Minibinder edits against a Pseudonocardiales sterol-binding protein

The starting design is a 71-residue minibinder that sets two helices against a sterol-binding protein from a Pseudonocardiales bacterium. All structures and binding outcomes here are computational estimates, and none has been measured.

Starting design: GELVYENRYFRIIRLPDGKFAFELLSEASDEVLRELFLRFYRRFEREHSEEDAEELAIAFLEFREYRRRRQ

Target, possibly one domain of the protein: MADIDGIDPRTVSPEEFARLIKHASPEQLDAVLDDPLRRAAVLDGVFSRMAGQFRPENAPGRDSAIHWRITGSPNGDDVYETWITGARGSSTPPGSTPPGSTPQCSTSKEPSHDPRLTLTMAADQFLALVSGNSAPTMMFITGKVKLDGDIGFAANLTKIFDMPQA

Computed backbone of the complex, before any changes:
Amino acid sequence: MADIDGIDPRTVSPEEFARLIKHASPEQLDAVLDDPLRRAAVLDGVFSRMAGQFRPENAPGRDSAIHWRITGSPNGDDVYETWITGARGSSTPPGSTPPGSTPQCSTSKEPSHDPRLTLTMAADQFLALVSGNSAPTMMFITGKVKLDGDIGFAANLTKIFDMPQA
Amino acid sequence: GELVYENRYFRIIRLPDGKFAFELLSEASDEVLRELFLRFYRRFEREHSEEDAEELAIAFLEFREYRRRRQ
């Protein structure tokens, strides 16, 4: 039986991660997320993997920071940043992205850019979202994920990142 | 634009660029508006592409945020 307790999200396939989340009981998820060390390992692993799921061909038109605010820690929210360089090419004036370079995505636990979009959600909802086990639009409509900033940009998230399908 | 849906509280218009606009017709609680939207949304996503459904959902969220700011 697959068990999320010992899995490293940075190395497991997106499909296997999705299955582990789908089959985890609420008690199993709580056990992982209530332990500060295991919570941090899971969240850090997921975010480190997210840059590898980036699809440069679908990069936004301009440099964009996404802040992922994960609630549920007694010491305050965990905030992760995905920083995406825009799709602008050599025909644009020099800016934060060198002309002609391929769009890049990086993740950081120390946000350093003003966010285009901030997503706020509980850790279990974050795992459901990034594993493809919950539809993003339904999570947005029902309020399980709070959107602040460029709400229209949120429609691009599933195109920008190659996520498992539910 | 093309009228997509209307009830007593709001209407949804599809714009030439494929996006959606909401017009408030009568005030109601967020819960009432969400429940009415969800009933239409479930039908809409069965009959339309995932991309169109995503655009519609985002438009609803923008509409709800616009309403909040007017209060």

Residues numbered 137 and above are the target's, and the rest are the binder's. On binder helix 1, R34, F37, L38 and Y41 gather around target I141. L38 and Y41 also touch M138, and Y41 hydrogen-bonds to T137. On helix 2, A57 and F60 meet I141, L61 rests on F140, and I58, E62 and E65 cover I151. E51 forms a salt bridge with K159, while E54 and E62 hydrogen-bond to T158 and the G152 backbone, respectively. Each variant is made from and compared with the parent sequence, the best design so far.

1. Y41L/I58F is less likely to bind, by the model. Y41 loses the ring and hydroxyl that meet T137, M138 and I141, while a bulky ring replaces I58 against I151 and A155. The variant has no reliable placement on the target, and either edit could be responsible. The starting design stays the parent.

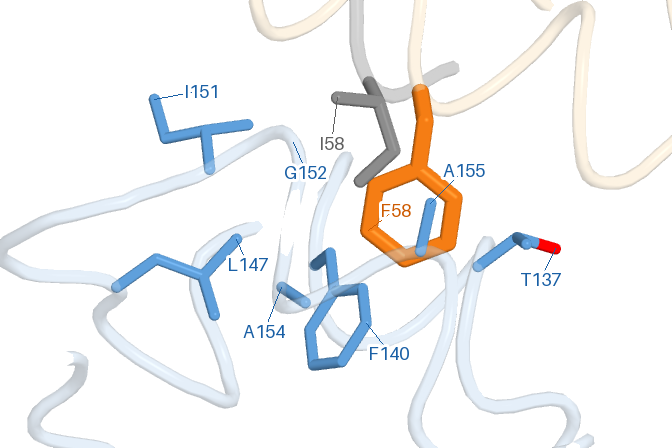
Binder edit I58F near target I151 and A155, with the old side chain gray, the new one orange and target residues blue. Throughout, dashed lines are the polar contacts of just the one model drawn; the text counts only contacts that most of the models share.

2. R34K/F37L/L38I/A57E leaves the binder far less likely to bind, by the model. All four original residues touch I141, and the complex becomes uncertain without them. Removing the F37 ring or bringing a charge to position 57 could plausibly disturb this nonpolar contact, but the edits cannot be separated.

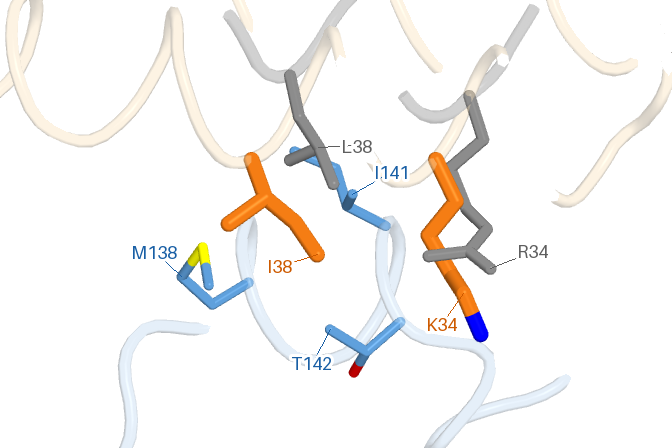
L38I and R34K beside target M138, I141 and T142.

3. With F37Y/I58R/L61A/R64G, the modelled likelihood of binding drops steeply. No dependable complex emerges. Alanine removes most of the side chain that rests on F140, arginine brings a charge beside I151, and F37 gains a hydroxyl near I141. Glycine at 64, a position that only grazes F140 and I141, may also loosen helix 2.

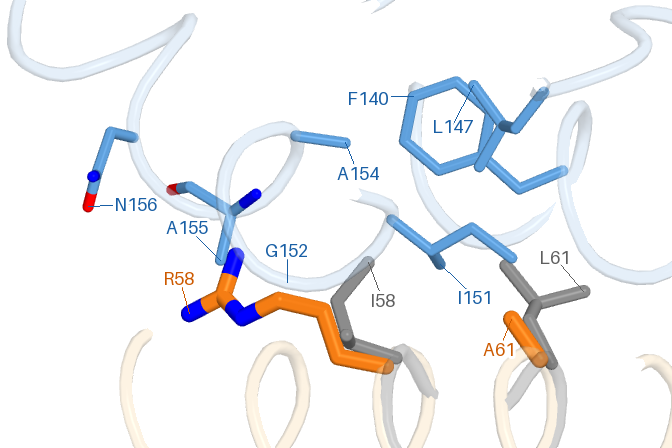
I58R and L61A overlaid on the parent's pose, near target F140, I151 and A155.

4. The model rates E50S/E51Y/E55M/R64W less likely to bind. E50 and E55 have no lasting target contact, so the likelier causes are the removal of E51, which pairs with K159, or a large indole beside F140 and I141. The variant's position is too uncertain to tell.

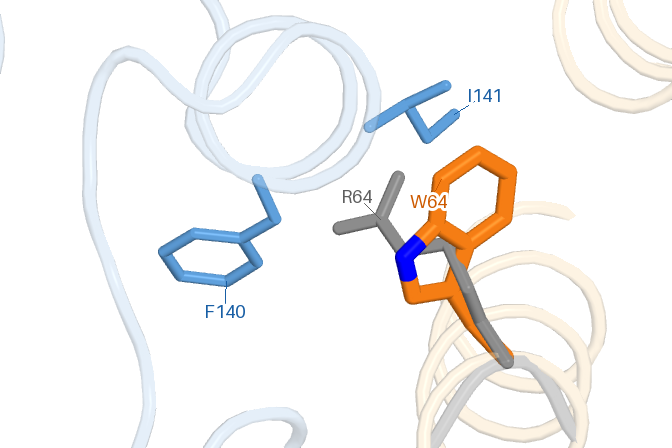
R64W overlaid on the parent's pose, near target F140 and I141.

5. Y41L alone is less likely to bind, by the model. This one edit is enough to unsettle the predicted complex. Leucine is still hydrophobic, but it probably cannot cover M138 and I141 as the longer, flat tyrosine does, and it has no hydroxyl to offer T137.

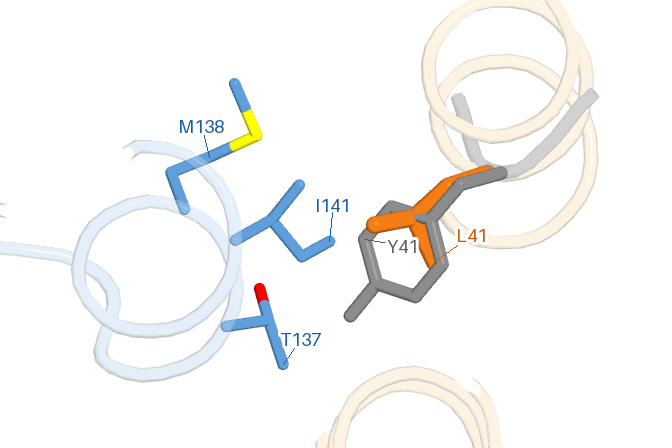
Y41L beside target T137, M138 and I141.

6. Y41T/R64K comes out much less likely to bind in the model, which cannot place it with confidence. Threonine keeps a hydroxyl but has far less reach and no ring to lay over M138 and I141. That fits the Y41L result, although R64K may add to the loss.

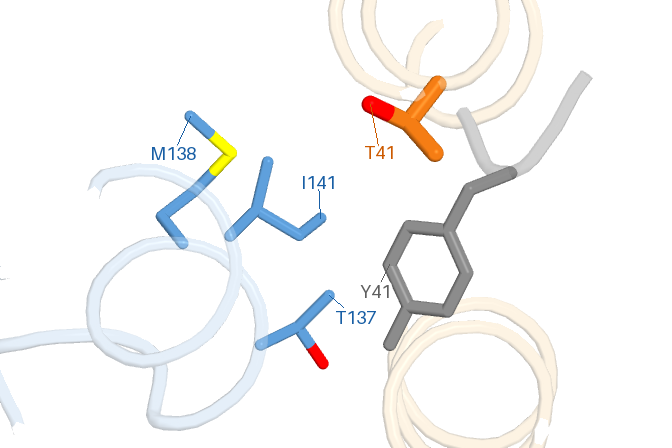
Y41T beside target T137, M138 and I141.

7. I58V/E62T is more likely to bind, by the model, and becomes the parent sequence. Both shorter side chains only brush I151, and the E62 bond to G152 is gone. L61 now reaches I141 and R64 hydrogen-bonds to the F140 backbone, suggesting that less bulk lets helix 2 settle differently. A57 loses its firm contact with I141, and Y41 loses its bond to T137, so that bond appears dispensable.

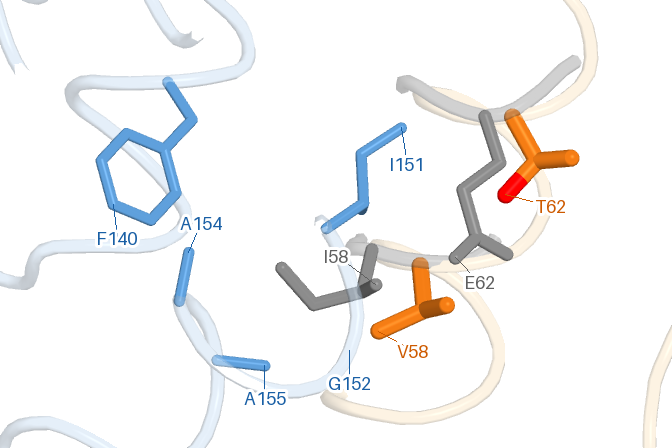
I58V and E62T near target I151, G152 and A155.

8. R34L/F37I/L38Q/R64F makes binding far less likely, by the model. Three edits alter the helix 1 residues around I141, removing a ring and adding a polar amide. Phenylalanine at 64 also cannot make arginine's hydrogen bonds to the F140 and I141 backbone. No convincing arrangement remains to show which matters most.

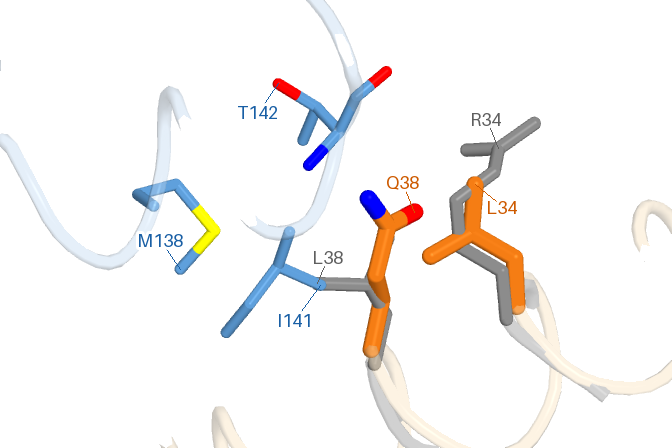
L38Q and R34L overlaid on the parent's pose, near target M138, I141 and T142.

9. For F37L/R64K, the model finds binding much less likely. Although both edits are conservative, the complex is poorly defined. Leucine offers I141 less surface than phenylalanine, and lysine keeps the charge but lacks the branched guanidinium that can bridge neighbouring backbone carbonyls. Either difference may matter.

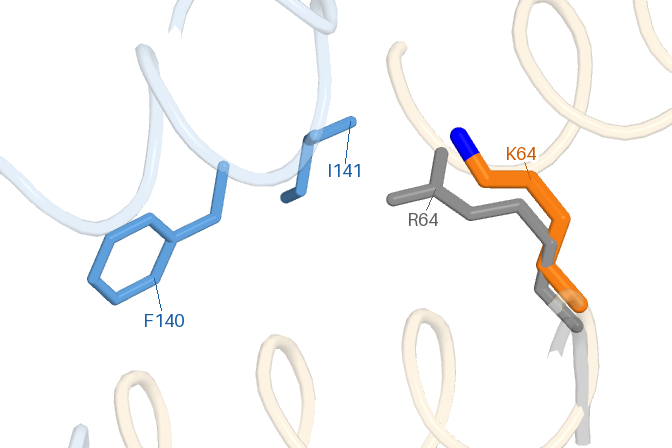
R64K beside target F140 and I141.

10. L38A/E65Q raises the modelled likelihood of binding and is carried forward. A38 retreats from M138, I141 and T142, while R34 gains contact with G143, Y41 with T137 and R42 with M138. Q65 lies against I151 and hydrogen-bonds to the G149 backbone; unlike a carboxylate, its amide can donate to a carbonyl. These gains seem to outweigh the loss of A57 on T137, L61 on I141 and the R64 bond to F140, though neither edit is tested alone.

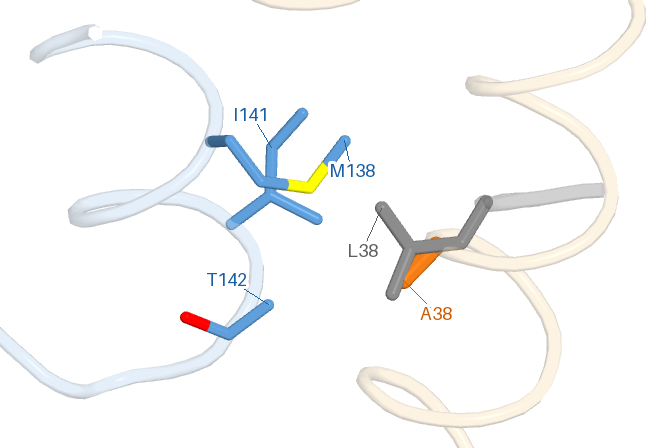
L38A beside target M138, I141 and T142.

11. F37L/A38Q/L61F/T62E is far less likely to bind, by the model. It removes the F37 ring from I141, enlarges two small residues at the interface, and puts a ring where L61 fits against F140 and I151. Crowding is plausible, but there is no trustworthy structure to confirm it.

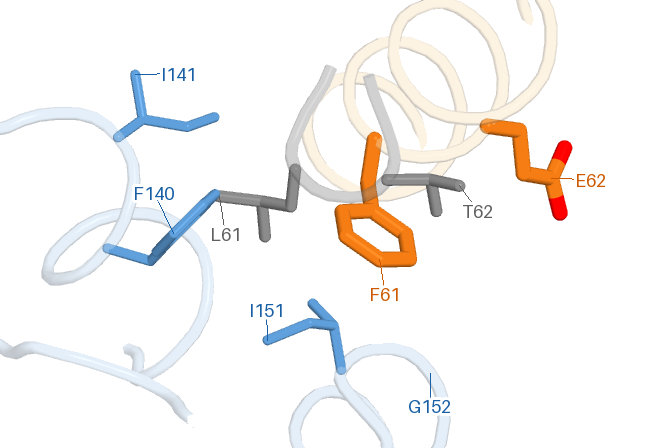
L61F and T62E near target F140, I141, I151 and G152.

12. L61W/Q65Y sharply lowers the model's likelihood of binding, and the binder finds no clear position. Two large rings may be too much for the surface around F140 and I151. Tyrosine also removes the amide that bonds to G149.

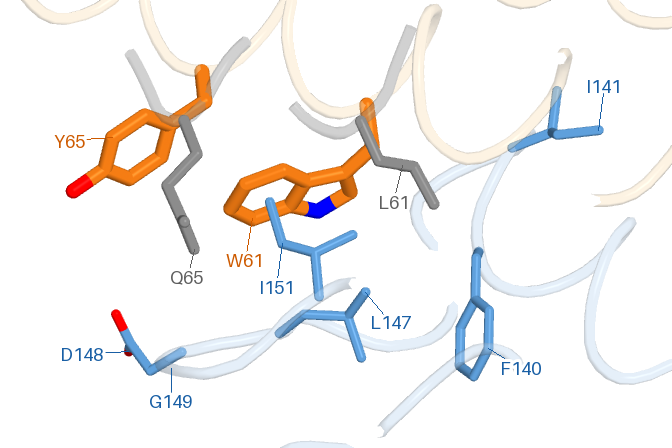
L61W and Q65Y near target F140, G149 and I151.

13. L61F/Q65E is much less likely to bind, by the model. F61 still meets F140 and I151 and also reaches I141, but E65 loses steady contact with the target. The R34 bond to the T142 backbone and the R68 salt bridge with D148 disappear too. The ring may shift the helix, or nearby D148 may repel the glutamate.

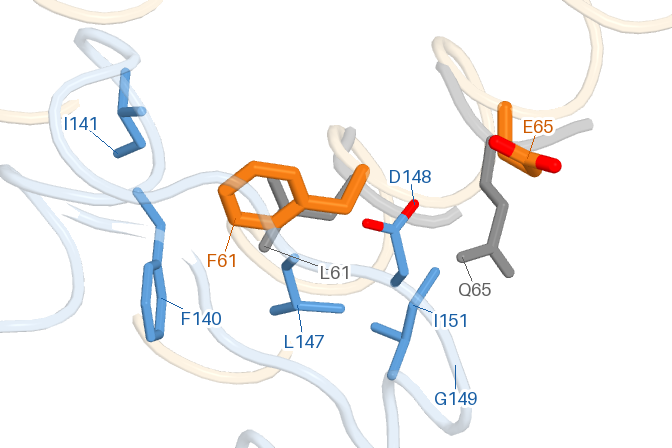
L61F and Q65E near target F140, D148, G149 and I151.

14. E54Q is more likely to bind, by the model, and joins the parent sequence. By this stage E54 only skims A155, N156 and K159, whereas Q54 sits against A155. A neutral amide is probably easier to bury beside that methyl group than a carboxylate is.

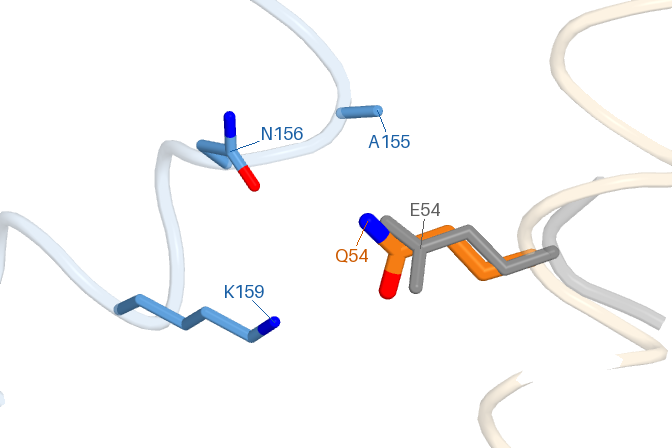
E54Q near target A155, N156 and K159.

15. The model judges F37I/R42E/A57F/F60Y far less likely to bind. I37 and E42 keep their contacts with I141 and M138, F57 spreads over T137, F140 and I141, and Y60 adds a hydrogen bond to the I141 backbone. However, Q54 leaves A155, and R34 trades its contact with I141 and its bond to T142 for bonds to the F140 and I141 backbone. Added bulk may displace the helices, but the contacts do not explain so large a drop.

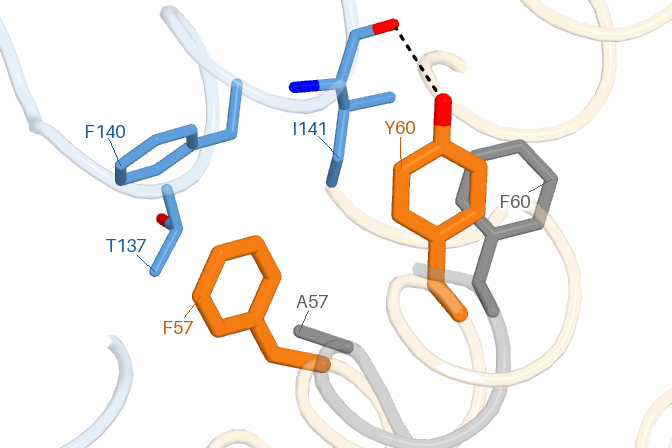
A57F and F60Y beside target T137, F140 and I141.

16. E6R/R34G/F63W/Y66E is more likely to bind, by the model, and becomes the parent. Of these positions only 34 touches the target, and glycine gives up nearly all of arginine's contact with I141, T142 and G143. L61 regains I141 and R64 bonds to the F140 and I141 backbone, while R68 loses its salt bridge with D148. Removing R34 may make room for R64, though the other edits could act through the binder's fold.

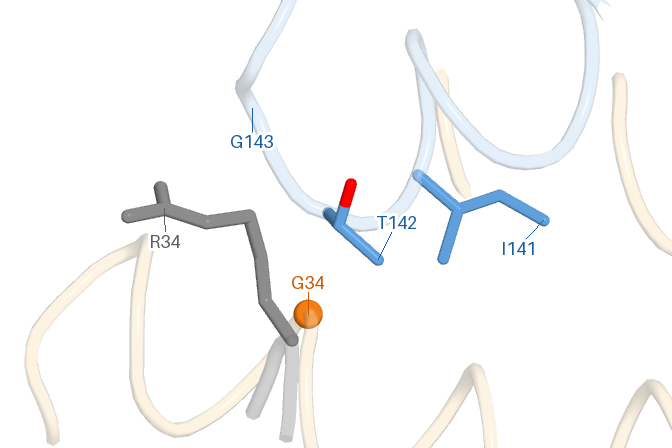
R34G beside target I141, T142 and G143.

17. G34Q/R67F is about as likely to bind as its parent, by the model, and is not kept. Q34 gains contact with I141 and T142, but F60 and L61 lose I141 and R64 loses its bond to F140, so the changes may cancel. Position 67 stays clear of the target.

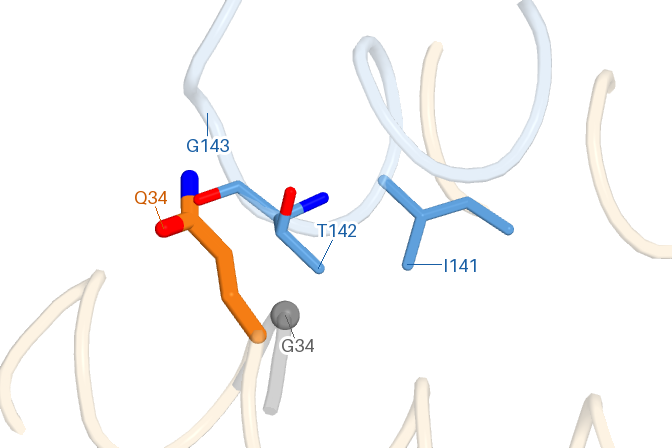
G34Q beside target I141, T142 and G143.

18. E55R leaves the modelled likelihood of binding essentially unchanged and is not kept. Neither side chain makes steady target contact, which probably explains why reversing the charge does so little.

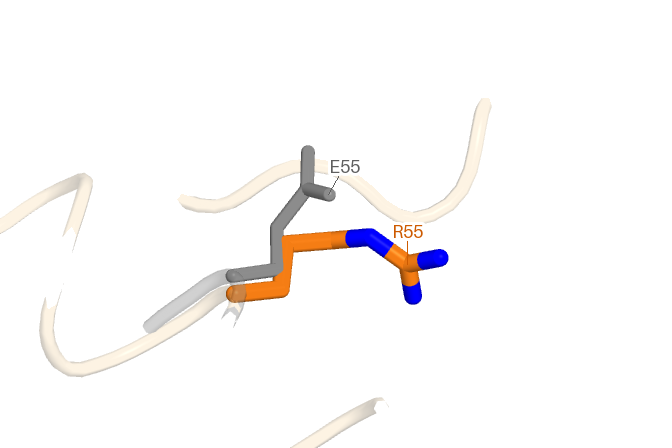
E55R, with no target residue close enough to draw.

The best design is variant 16, which carries E6R/R34G/L38A/E54Q/I58V/E62T/F63W/E65Q/Y66E. By the model, it is far more likely to bind than the starting design, and its interface is confidently predicted.

Final design: GELVYRNRYFRIIRLPDGKFAFELLSEASDEVLGELFARFYRRFEREHSEEDAQELAVAFLTWRQERRRRQ

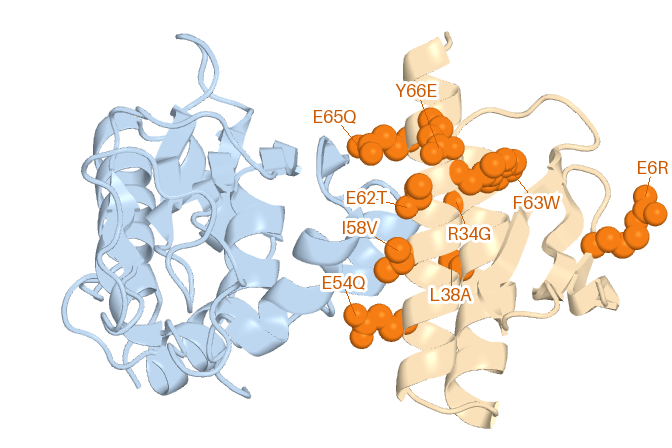
The final complex, with the target pale blue, the binder pale orange and side chains that differ from the start as orange spheres.

The predictions favor a hydrophobic cluster around target I141, made of the aromatic rings of F37, Y41 and F60 and the aliphatic L61, which also meets F140, L147 and I151. Y41 extends over T137 and M138, with R42 beside M138. Around this cluster they favor side chains that hydrogen-bond to the target backbone: R64 to F140 and I141, Q65 to G149, and R68 to L147. R69 pairs with D148, and a neutral Q54 is preferred to glutamate against A155. Small residues at 34, 38, 58 and 62 accompany the gains and may let the helices seat better.

The predictions disfavor shrinking Y41, replacing F37, L61 or R64, and putting bulky or charged groups at 57 or 58. Of these warnings, only Y41L rests on a single edit; the others come from combinations. Extra contacts do not reliably improve predicted binding, and several favored variants shorten a side chain while its neighbours gain contact with the target.